# Substitutions in a minibinder against flagellar FliJ

The binder covers a mostly helical surface of the flagellar protein FliJ from Massilia, where a stretch near the start of the chain lies alongside a much later helix. Nonpolar side chains share this surface with charged and polar ones. The binder has 66 residues and two main helices.

Target sequence: MSGDRRGFAYALEPVRSMTAWEIDEIASDLAVLNQAARVLQQACDTLAGQFAAVRADIIAQRQAQAALDIGGQRRAHDYMLQVQLQLQAKLVELRAAEEERDAMYLRLIDARKFAESLDRDREAQAGEHDQKVAKQGYQLSDDNWLQRIHWRKNT

Starting design: GIDYAGLNHDELIIVAAAKFAPSVARLRREVDEKRRNGSLTPAIERDFASHVQNLPDLRRLVASLQ

In silico complex, binder last:
Amino acid sequence: MSGDRRGFAYALEPVRSMTAWEIDEIASDLAVLNQAARVLQQACDTLAGQFAAVRADIIAQRQAQAALDIGGQRRAHDYMLQVQLQLQAKLVELRAAEEERDAMYLRLIDARKFAESLDRDREAQAGEHDQKVAKQGYQLSDDNWLQRIHWRKNT
Amino acid sequence: GIDYAGLNHDELIIVAAAKFAPSVARLRREVDEKRRNGSLTPAIERDFASHVQNLPDLRRLVASLQ
Repeated sequence: MSGDRRGFAYALEPVRSMTAWEIDEIASDLAVLNQAARVLQQACDTLAGQFAAVRADIIAQRQAQAALDIGGQRRAHDYMLQVQLQLQAKLVELRAAEEERDAMYLRLIDARKFAESLDRDREAQAGEHDQKVAKQGYQLSDDNWLQRIHWRKNT
Repeated sequence: GIDYAGLNHDELIIVAAAKFAPSVARLRREVDEKRRNGSLTPAIERDFASHVQNLPDLRRLVASLQ
């Protein structure tokens, strides 16, 4: 606030402010989407672990037994299939969440690039203002000096 | 996306208006018309700067360029 250049007002300052606010909003939304993807990833990891555990039990039972427990093995196989189906469904959800997150990230990058262009434009406009003020000071001083010399000497 | 790095001041005004308006095509045509006939003035630009703290007022000011 107190850092304003004297007499300089950047015409797009409200747009700079809105863009900064938009960046904060997108970053907040992106954090939510990142967390959603992490939760889905954890669910996928849990289902994959459950599948691996049941598979390991089936292998261990087969190695330890001479006779087949057909009912027990059928139930274990059916459970593995159900976990695999749940895992495939959850992987679809995870991919969709990652796509939404990635799209939001691109929005953030776009907004940041726009804000950078506004910053560069503001500095250019401030520089033009500074040169205008300096030229006006020299012109007024030169005009006054020349008028005083001419009126005193030649009039 | 748009390559913002190559835009001059006047082009940034057009892009800013498009980003914060409800109708991109309509607003672009109206902003271009106001520029050609002199209706897009430094006074209107200064009005944007004077309302920096109030986002709803800024959106109304952008719309008022129409």

All structures and binding outcomes here are computed, and none has been tested by experiment. Each step applies substitutions to the current lead, the best design up to that point, and is compared with it. Residues belong to the binder unless marked as the target's.

## Step 1: Y4W/K19Q/V52Y

Y4, in the opening loop, hydrogen bonds to target D110, rests against target D110, K113 and F114, and forms a backbone hydrogen bond with target S117. K19 in helix 1 makes a salt bridge to target D110 and touches target F114. V52 in helix 2 has no consistent contact.

Y4W/K19Q/V52Y leaves the binder's predicted hold on the target looser than that of the starting design, which remains the current lead. The variant cannot be placed reliably on the target. Removing both polar partners of target D110 is a plausible cause, though the three substitutions cannot be separated.

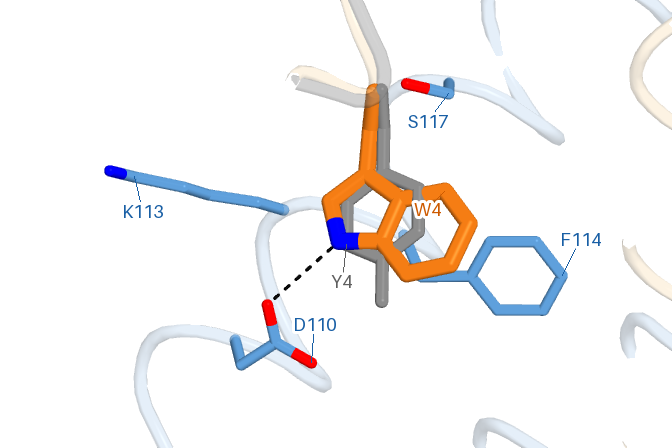
Y4W beside target D110, K113, F114 and S117, with the old side chain in gray, the new one in orange and target residues in blue. The close-ups each come from a single predicted structure, whose polar contacts are dashed; only those that persist from model to model count as bonds in the text.

## Step 2: Y4S/I13V/F20L

All three side chains shrink. Y4 lies across target D110, K113 and F114, while in helix 1, I13 touches target L12 and F20 covers target V15 and M18.

Y4S/I13V/F20L is predicted to leave the design about as good a binder, and is not carried forward. S4 keeps contact with target F114 and adds a second hydrogen bond to target S117. V13 still reaches target L12, and L20 target M18. K19 loses its salt bridge, and R26 and E30 approach like charges at target R107 and E25. The added hydrogen bond and surviving nonpolar contacts may offset these costs.

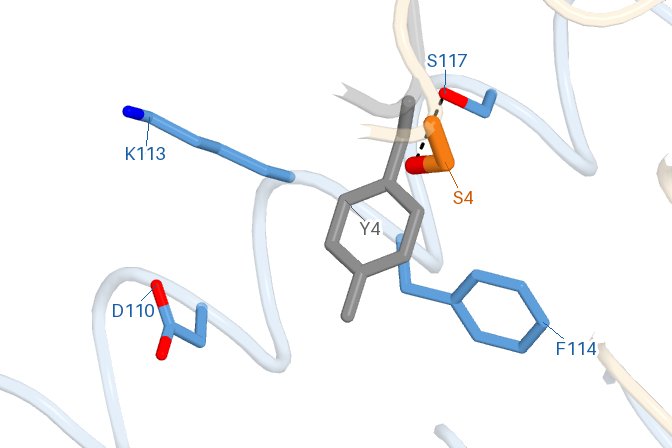
Y4S with target D110, K113, F114 and S117.

## Step 3: I13V/V15A/F48H

I13 sits against target L12, nearby V15 only grazes target F114, and F48 in helix 2 makes no lasting contact.

With I13V/V15A/F48H, the binder is expected to bind about as tightly, so the current lead stays. V13 and A15 keep the same contacts, and K19 gains a salt bridge to target E22 with no evident net benefit. Valine, branched and nonpolar like isoleucine, seems sufficient at position 13.

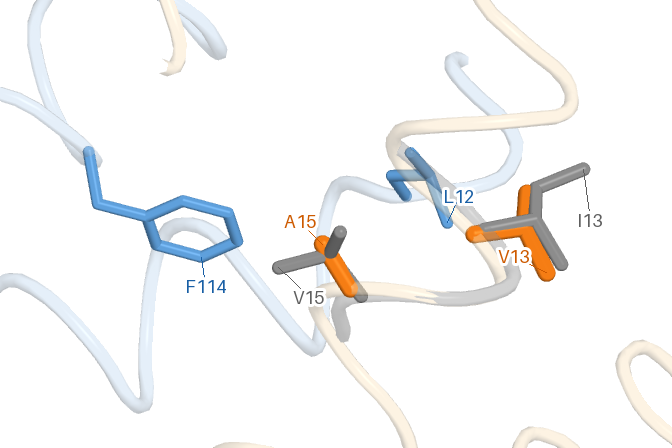
I13V and V15A with target L12 and F114.

## Step 4: H9M/A16R/E45M/V52Y

H9, early in helix 1, touches target L12, D121 and Q125 and hydrogen bonds to that aspartate. A16 faces target V15. E45 and V52 in helix 2 have no regular target partner.

In the prediction, what H9M/A16R/E45M/V52Y does to binding is weaken it, and the set is dropped. No dependable bound arrangement emerges. Methionine cannot replace the hydrogen bond to target D121, and a long, charged arginine may fit poorly where alanine meets a nonpolar surface.

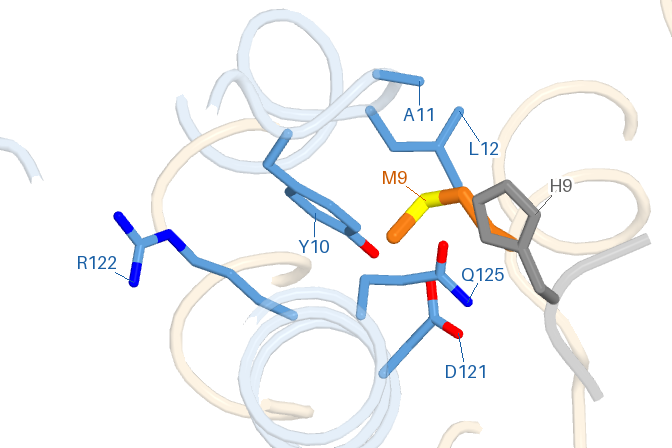
H9M, laid onto the earlier design's pose, with target residues including L12, D121 and Q125.

## Step 5: H9L/F48L

Leucine replaces both H9, the hydrogen bond partner of target D121, and F48, which has no stable contact.

Checked in silico, H9L/F48L looks like a downgrade and is not kept. The binder's position becomes uncertain. As in step 4, a nonpolar residue at position 9 would deprive target D121 of a polar partner, although F48L could also affect the binder's own packing.

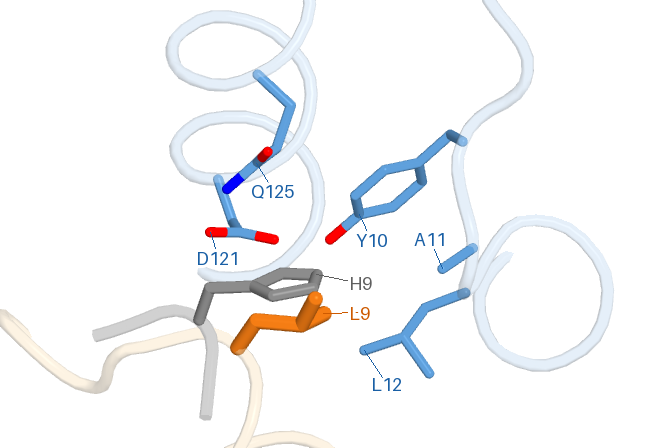
H9L with target Y10, A11, L12, D121 and Q125.

## Step 6: H9R/R60A

H9 lies among target L12, D121 and Q125, while R60, late in helix 2, has no persistent contact.

H9R/R60A leaves the modelled hold on the target tighter, and this variant becomes the current lead. R9 forms a salt bridge with target D121 and both touches and hydrogen bonds to target Q125. Along helix 1, binder L12 gains contact with target L118, A16 with target L12, and F20 with target P14. A60 makes no regular contact. Arginine's positive charge and hydrogen bond donors suit an aspartate and a glutamine, making H9R the likelier contributor, though it is not tested alone.

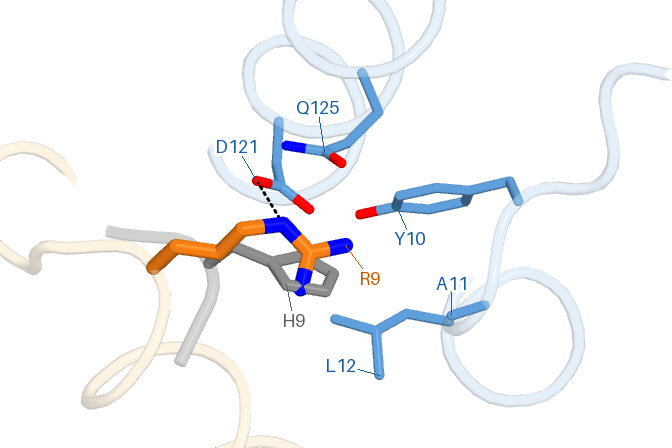
H9R with target Y10, A11, L12, D121 and Q125.

## Step 7: A5N/S23L

A5 in the loop brushes target S117 and R120. S23 in helix 1 rests on target M18 and hydrogen bonds to target E22.

A5N/S23L is predicted to leave the design a weaker binder, and is set aside. N5 gains a hydrogen bond to target R120. L23 touches target M18 and E22 but cannot hydrogen bond through its side chain, and L58 loses contact with target V15. Trading a small hydroxyl for nonpolar bulk beside a glutamate probably costs more than N5 returns.

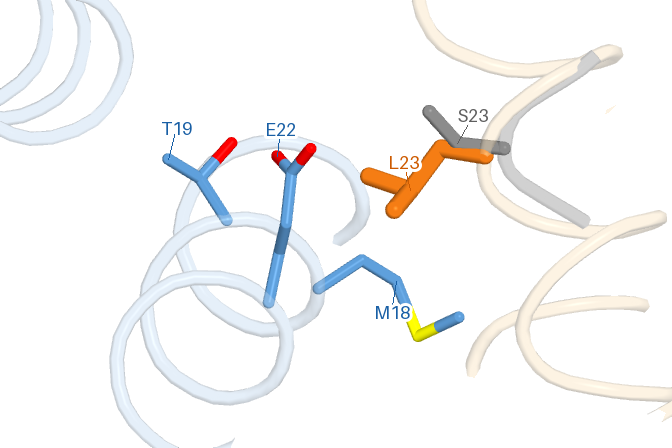
S23L with target M18, T19 and E22.

## Step 8: Y4H/K19M/F48N

Y4 and K19 both engage target D110 and F114. In the current lead, F48 just reaches target W21.

With Y4H/K19M/F48N, the binder is expected to bind far less tightly, so the set is discarded. Its contacts cannot be assigned with confidence. Methionine lacks lysine's charge and histidine lacks tyrosine's reach, so target D110 may lose both partners, as in step 1.

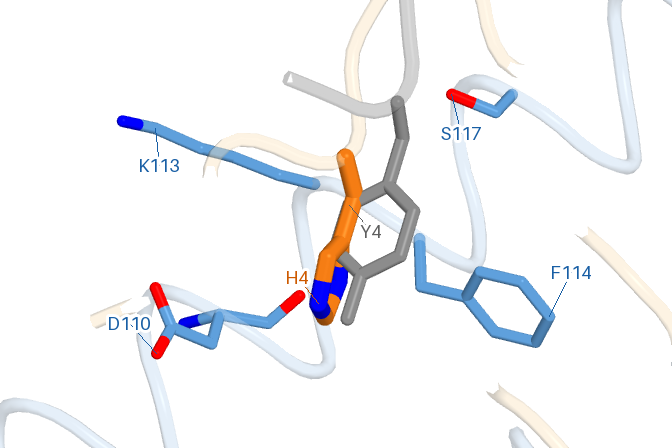
Y4H with target D110, K113, F114 and S117.

## Step 9: Y4L/F20D

Two aromatic rings are replaced: Y4, against target D110, K113 and F114, and F20, against target P14, V15 and M18.

The computed effect of Y4L/F20D on binding is to weaken it greatly, and the current lead stands. No trustworthy placement is found. Step 2 tolerates losing both rings, so the replacements probably matter: aspartate brings a charge to a nonpolar patch, and leucine lacks the hydroxyl that tyrosine and serine share.

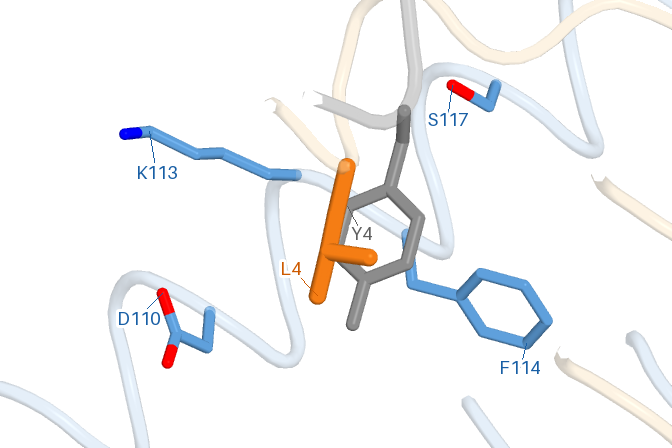
Y4L with target D110, K113, F114 and S117.

## Step 10: S23I/L58A

S23 contacts target M18 and E22, and L58 in helix 2 leans on target V15.

Assessed in silico, S23I/L58A looks like a large downgrade and is dropped. The model settles on no clear binding position. Isoleucine, like leucine in step 7, removes the hydroxyl that pairs with target E22, while alanine may be too short to reach target V15.

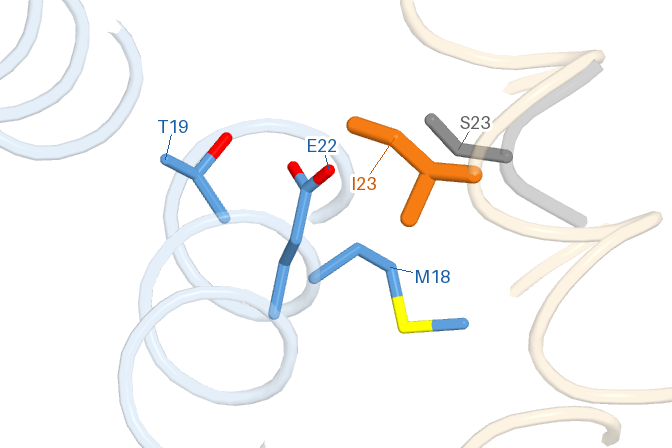
S23I with target M18, T19 and E22.

## Step 11: I2A/R9V/L27V/V31P

I2 in the loop skims target D110, and R9 pairs with target D121 and Q125. Further along helix 1, L27 touches target M18 and W21, while V31 has no regular contact.

I2A/R9V/L27V/V31P leaves the predicted hold much looser than that of the current lead, which is retained. The bound arrangement is unresolved. Valine cannot form the salt bridge at position 9, and proline may disrupt helix 1. Either could account for the loss.

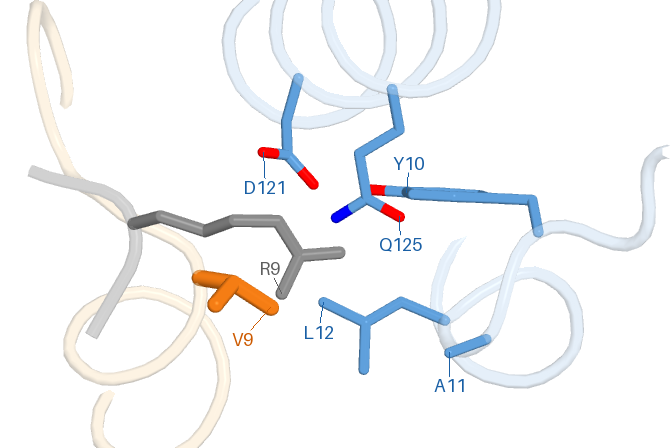
R9V with target Y10, A11, L12, D121 and Q125.

## Step 12: N8T/R36G/H51N

N8 precedes helix 1 and R36 lies near its end, neither in sustained contact with the target. H51 in helix 2 sits against target M18 and W21.

N8T/R36G/H51N is predicted to leave the design a much stronger binder, and all three substitutions join H9R/R60A in the current lead. N51 touches only target M18, L27 loses its contact with that methionine, and T8 and G36 gain no partners. The contacts do not explain the improvement. Threonine often caps the start of a helix and glycine suits turns, so an effect on the binder's fold is possible.

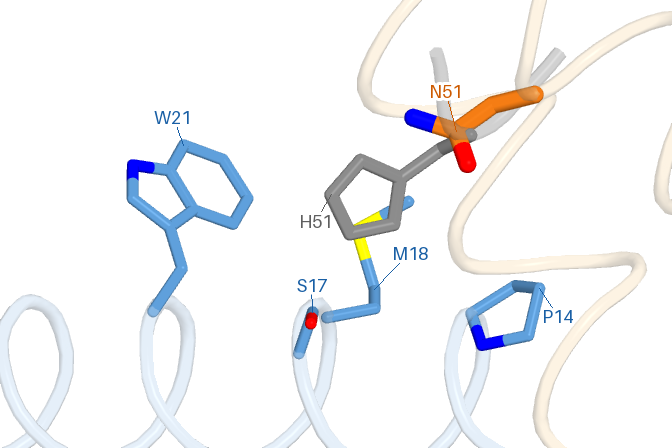
H51N with target P14, S17, M18 and W21.

## Step 13: Y4H/R9Y/R26K

Y4 hydrogen bonds to target D110, and R9 forms a salt bridge with target D121. R26 in helix 1 lies against target W21 and pairs with target E25.

With Y4H/R9Y/R26K, the binder is expected to bind far less tightly, and the set is not kept. The modelled complex is too uncertain to show contacts. R26K preserves its charge, so the likelier causes are the lost charge at position 9 and the histidine at position 4, which also features in step 8.

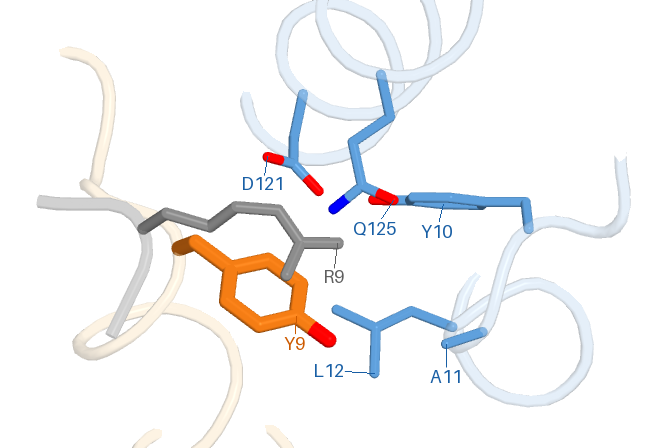
R9Y with target Y10, A11, L12, D121 and Q125.

## Step 14: F20S/N51Q/L58F

These residues share one patch: F20 covers target P14, V15 and M18, N51 touches target M18, and L58 touches target V15.

What F20S/N51Q/L58F does to predicted binding is weaken it sharply, so the current lead is unchanged. The variant finds no well-defined seat. Serine, like aspartate in step 9, probably covers the nonpolar patch poorly, and the two larger residues in helix 2 may add crowding.

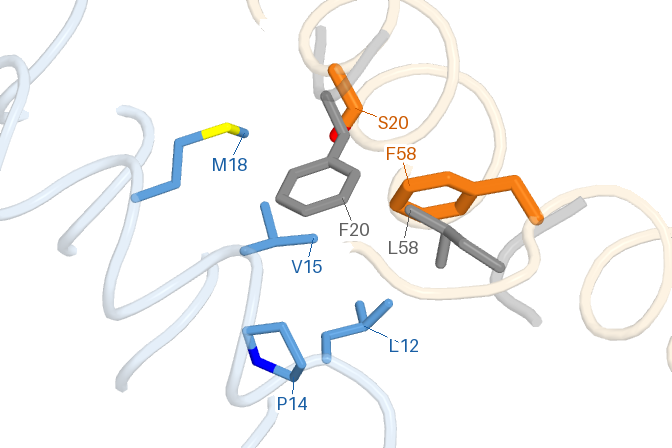
F20S and L58F with target L12, P14, V15 and M18.

## Step 15: E33A/N37D

E33 and N37 sit toward the end of helix 1, without consistent target contacts.

Checked in silico, E33A/N37D looks like a wash and is not adopted. Neither new residue engages the target, which fits the outcome. L58 loses contact with target V15, suggesting that this contact is not essential.

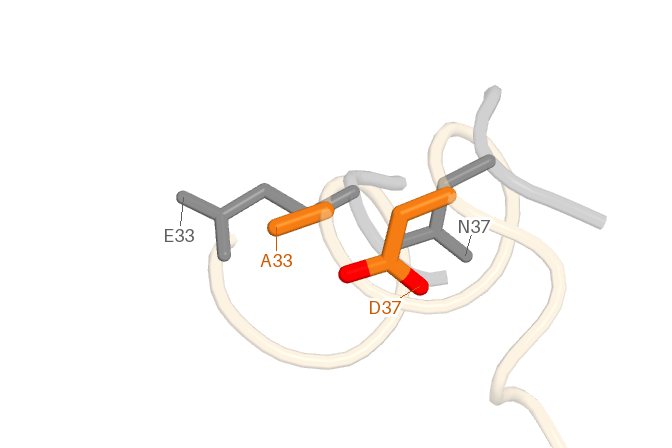
E33A and N37D, with no target residue close enough to be drawn.

## Step 16: G6A/P22D/N37D/P56A

G6 is in the opening loop, P22 and N37 in helix 1, and P56 in helix 2. None maintains contact with the target.

G6A/P22D/N37D/P56A leaves the predicted hold tighter, and all four substitutions pass into the current lead. The new residues also lack target partners, but contacts shift elsewhere. A16 gains target F114 and L27 regains target M18. Target S117 loses its backbone hydrogen bond with Y4 and its contact with binder L12, and N51 leaves target M18. Replacing two helical prolines and a flexible glycine may steady the binder, though no single substitution can be credited.

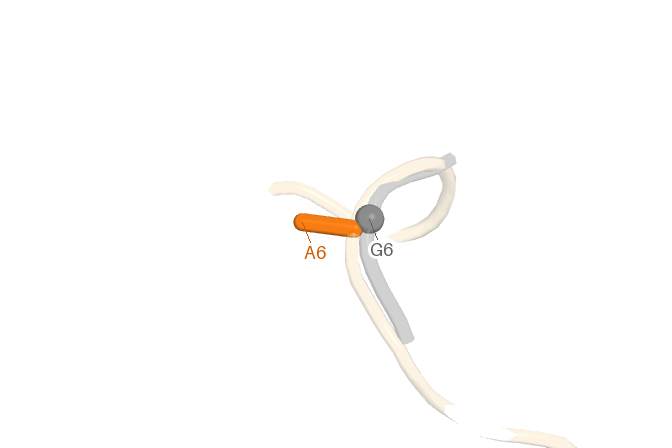
G6A, with no target residue close enough to be drawn.

## Step 17: A5L/L12E/I13W

A5 grazes target R120. In helix 1, binder L12 nestles against target F114, L118 and D121, and I13 touches the target's own L12.

A5L/L12E/I13W is predicted to leave the design a far weaker binder, and is discarded. No reliable complex results. Glutamate would put a negative charge against nonpolar residues and beside target D121, and tryptophan may be too large for a site that accepts isoleucine or valine.

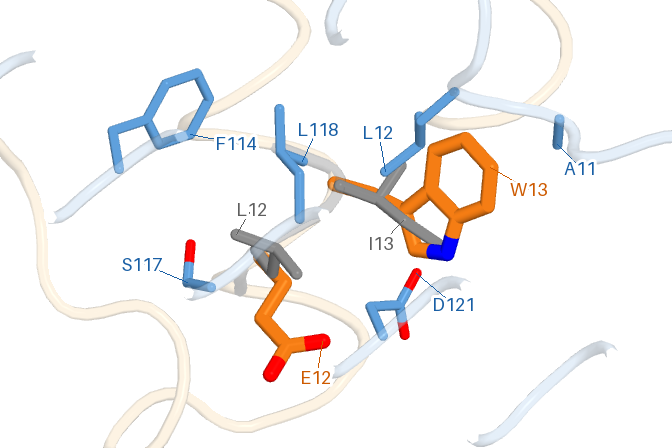
L12E and I13W, laid onto the earlier design's pose, with target residues including L12, F114, L118 and D121.

## G6A/N8T/H9R/P22D/R36G/N37D/H51N/P56A/R60A

The best design overall comes from step 16 and includes the substitutions of steps 6 and 12. It is predicted to bind far more tightly than the starting design, with a confidently modelled interface.

Final design: GIDYAALTRDELIIVAAAKFADSVARLRREVDEKRGDGSLTPAIERDFASNVQNLADLRALVASLQ

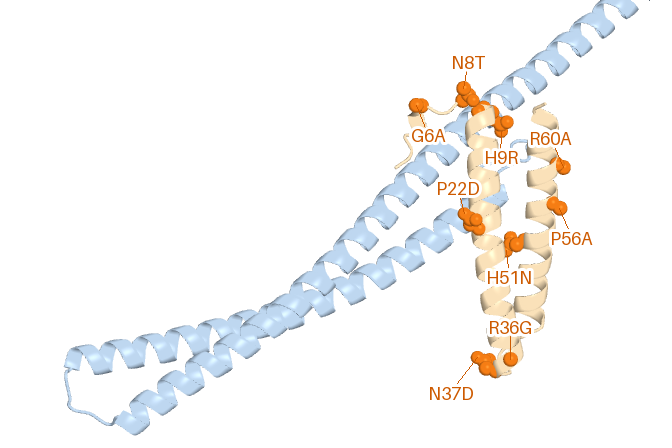
The whole final complex, with the target in pale blue, the binder in pale orange and side chains that differ from the start as orange spheres.

## What FliJ wants from a binder

The predictions favor a nonpolar stripe along helix 1. Binder L12 meets target F114 and L118, I13 and a small A16 meet target L12, and F20 covers target P14, V15 and M18, supported by L27 and L58. Valine at position 13 and leucine at position 20 appear tolerable.

Around this stripe, they favor partners for the target's acidic residues: Y4 and K19 for target D110, arginine at position 9 for target D121, a small hydroxyl at position 23 for target E22, and R26 for target E22 and E25. Changes away from the interface, including a set that removes helical prolines, also accompany predicted gains.

The predictions disfavor nonpolar residues or tyrosine at position 9, charges at positions 12 and 16, tryptophan at position 13, polar residues at position 20, nonpolar bulk at position 23, and replacing Y4 and K19 together. Because every step combines substitutions, each of these preferences is an inference.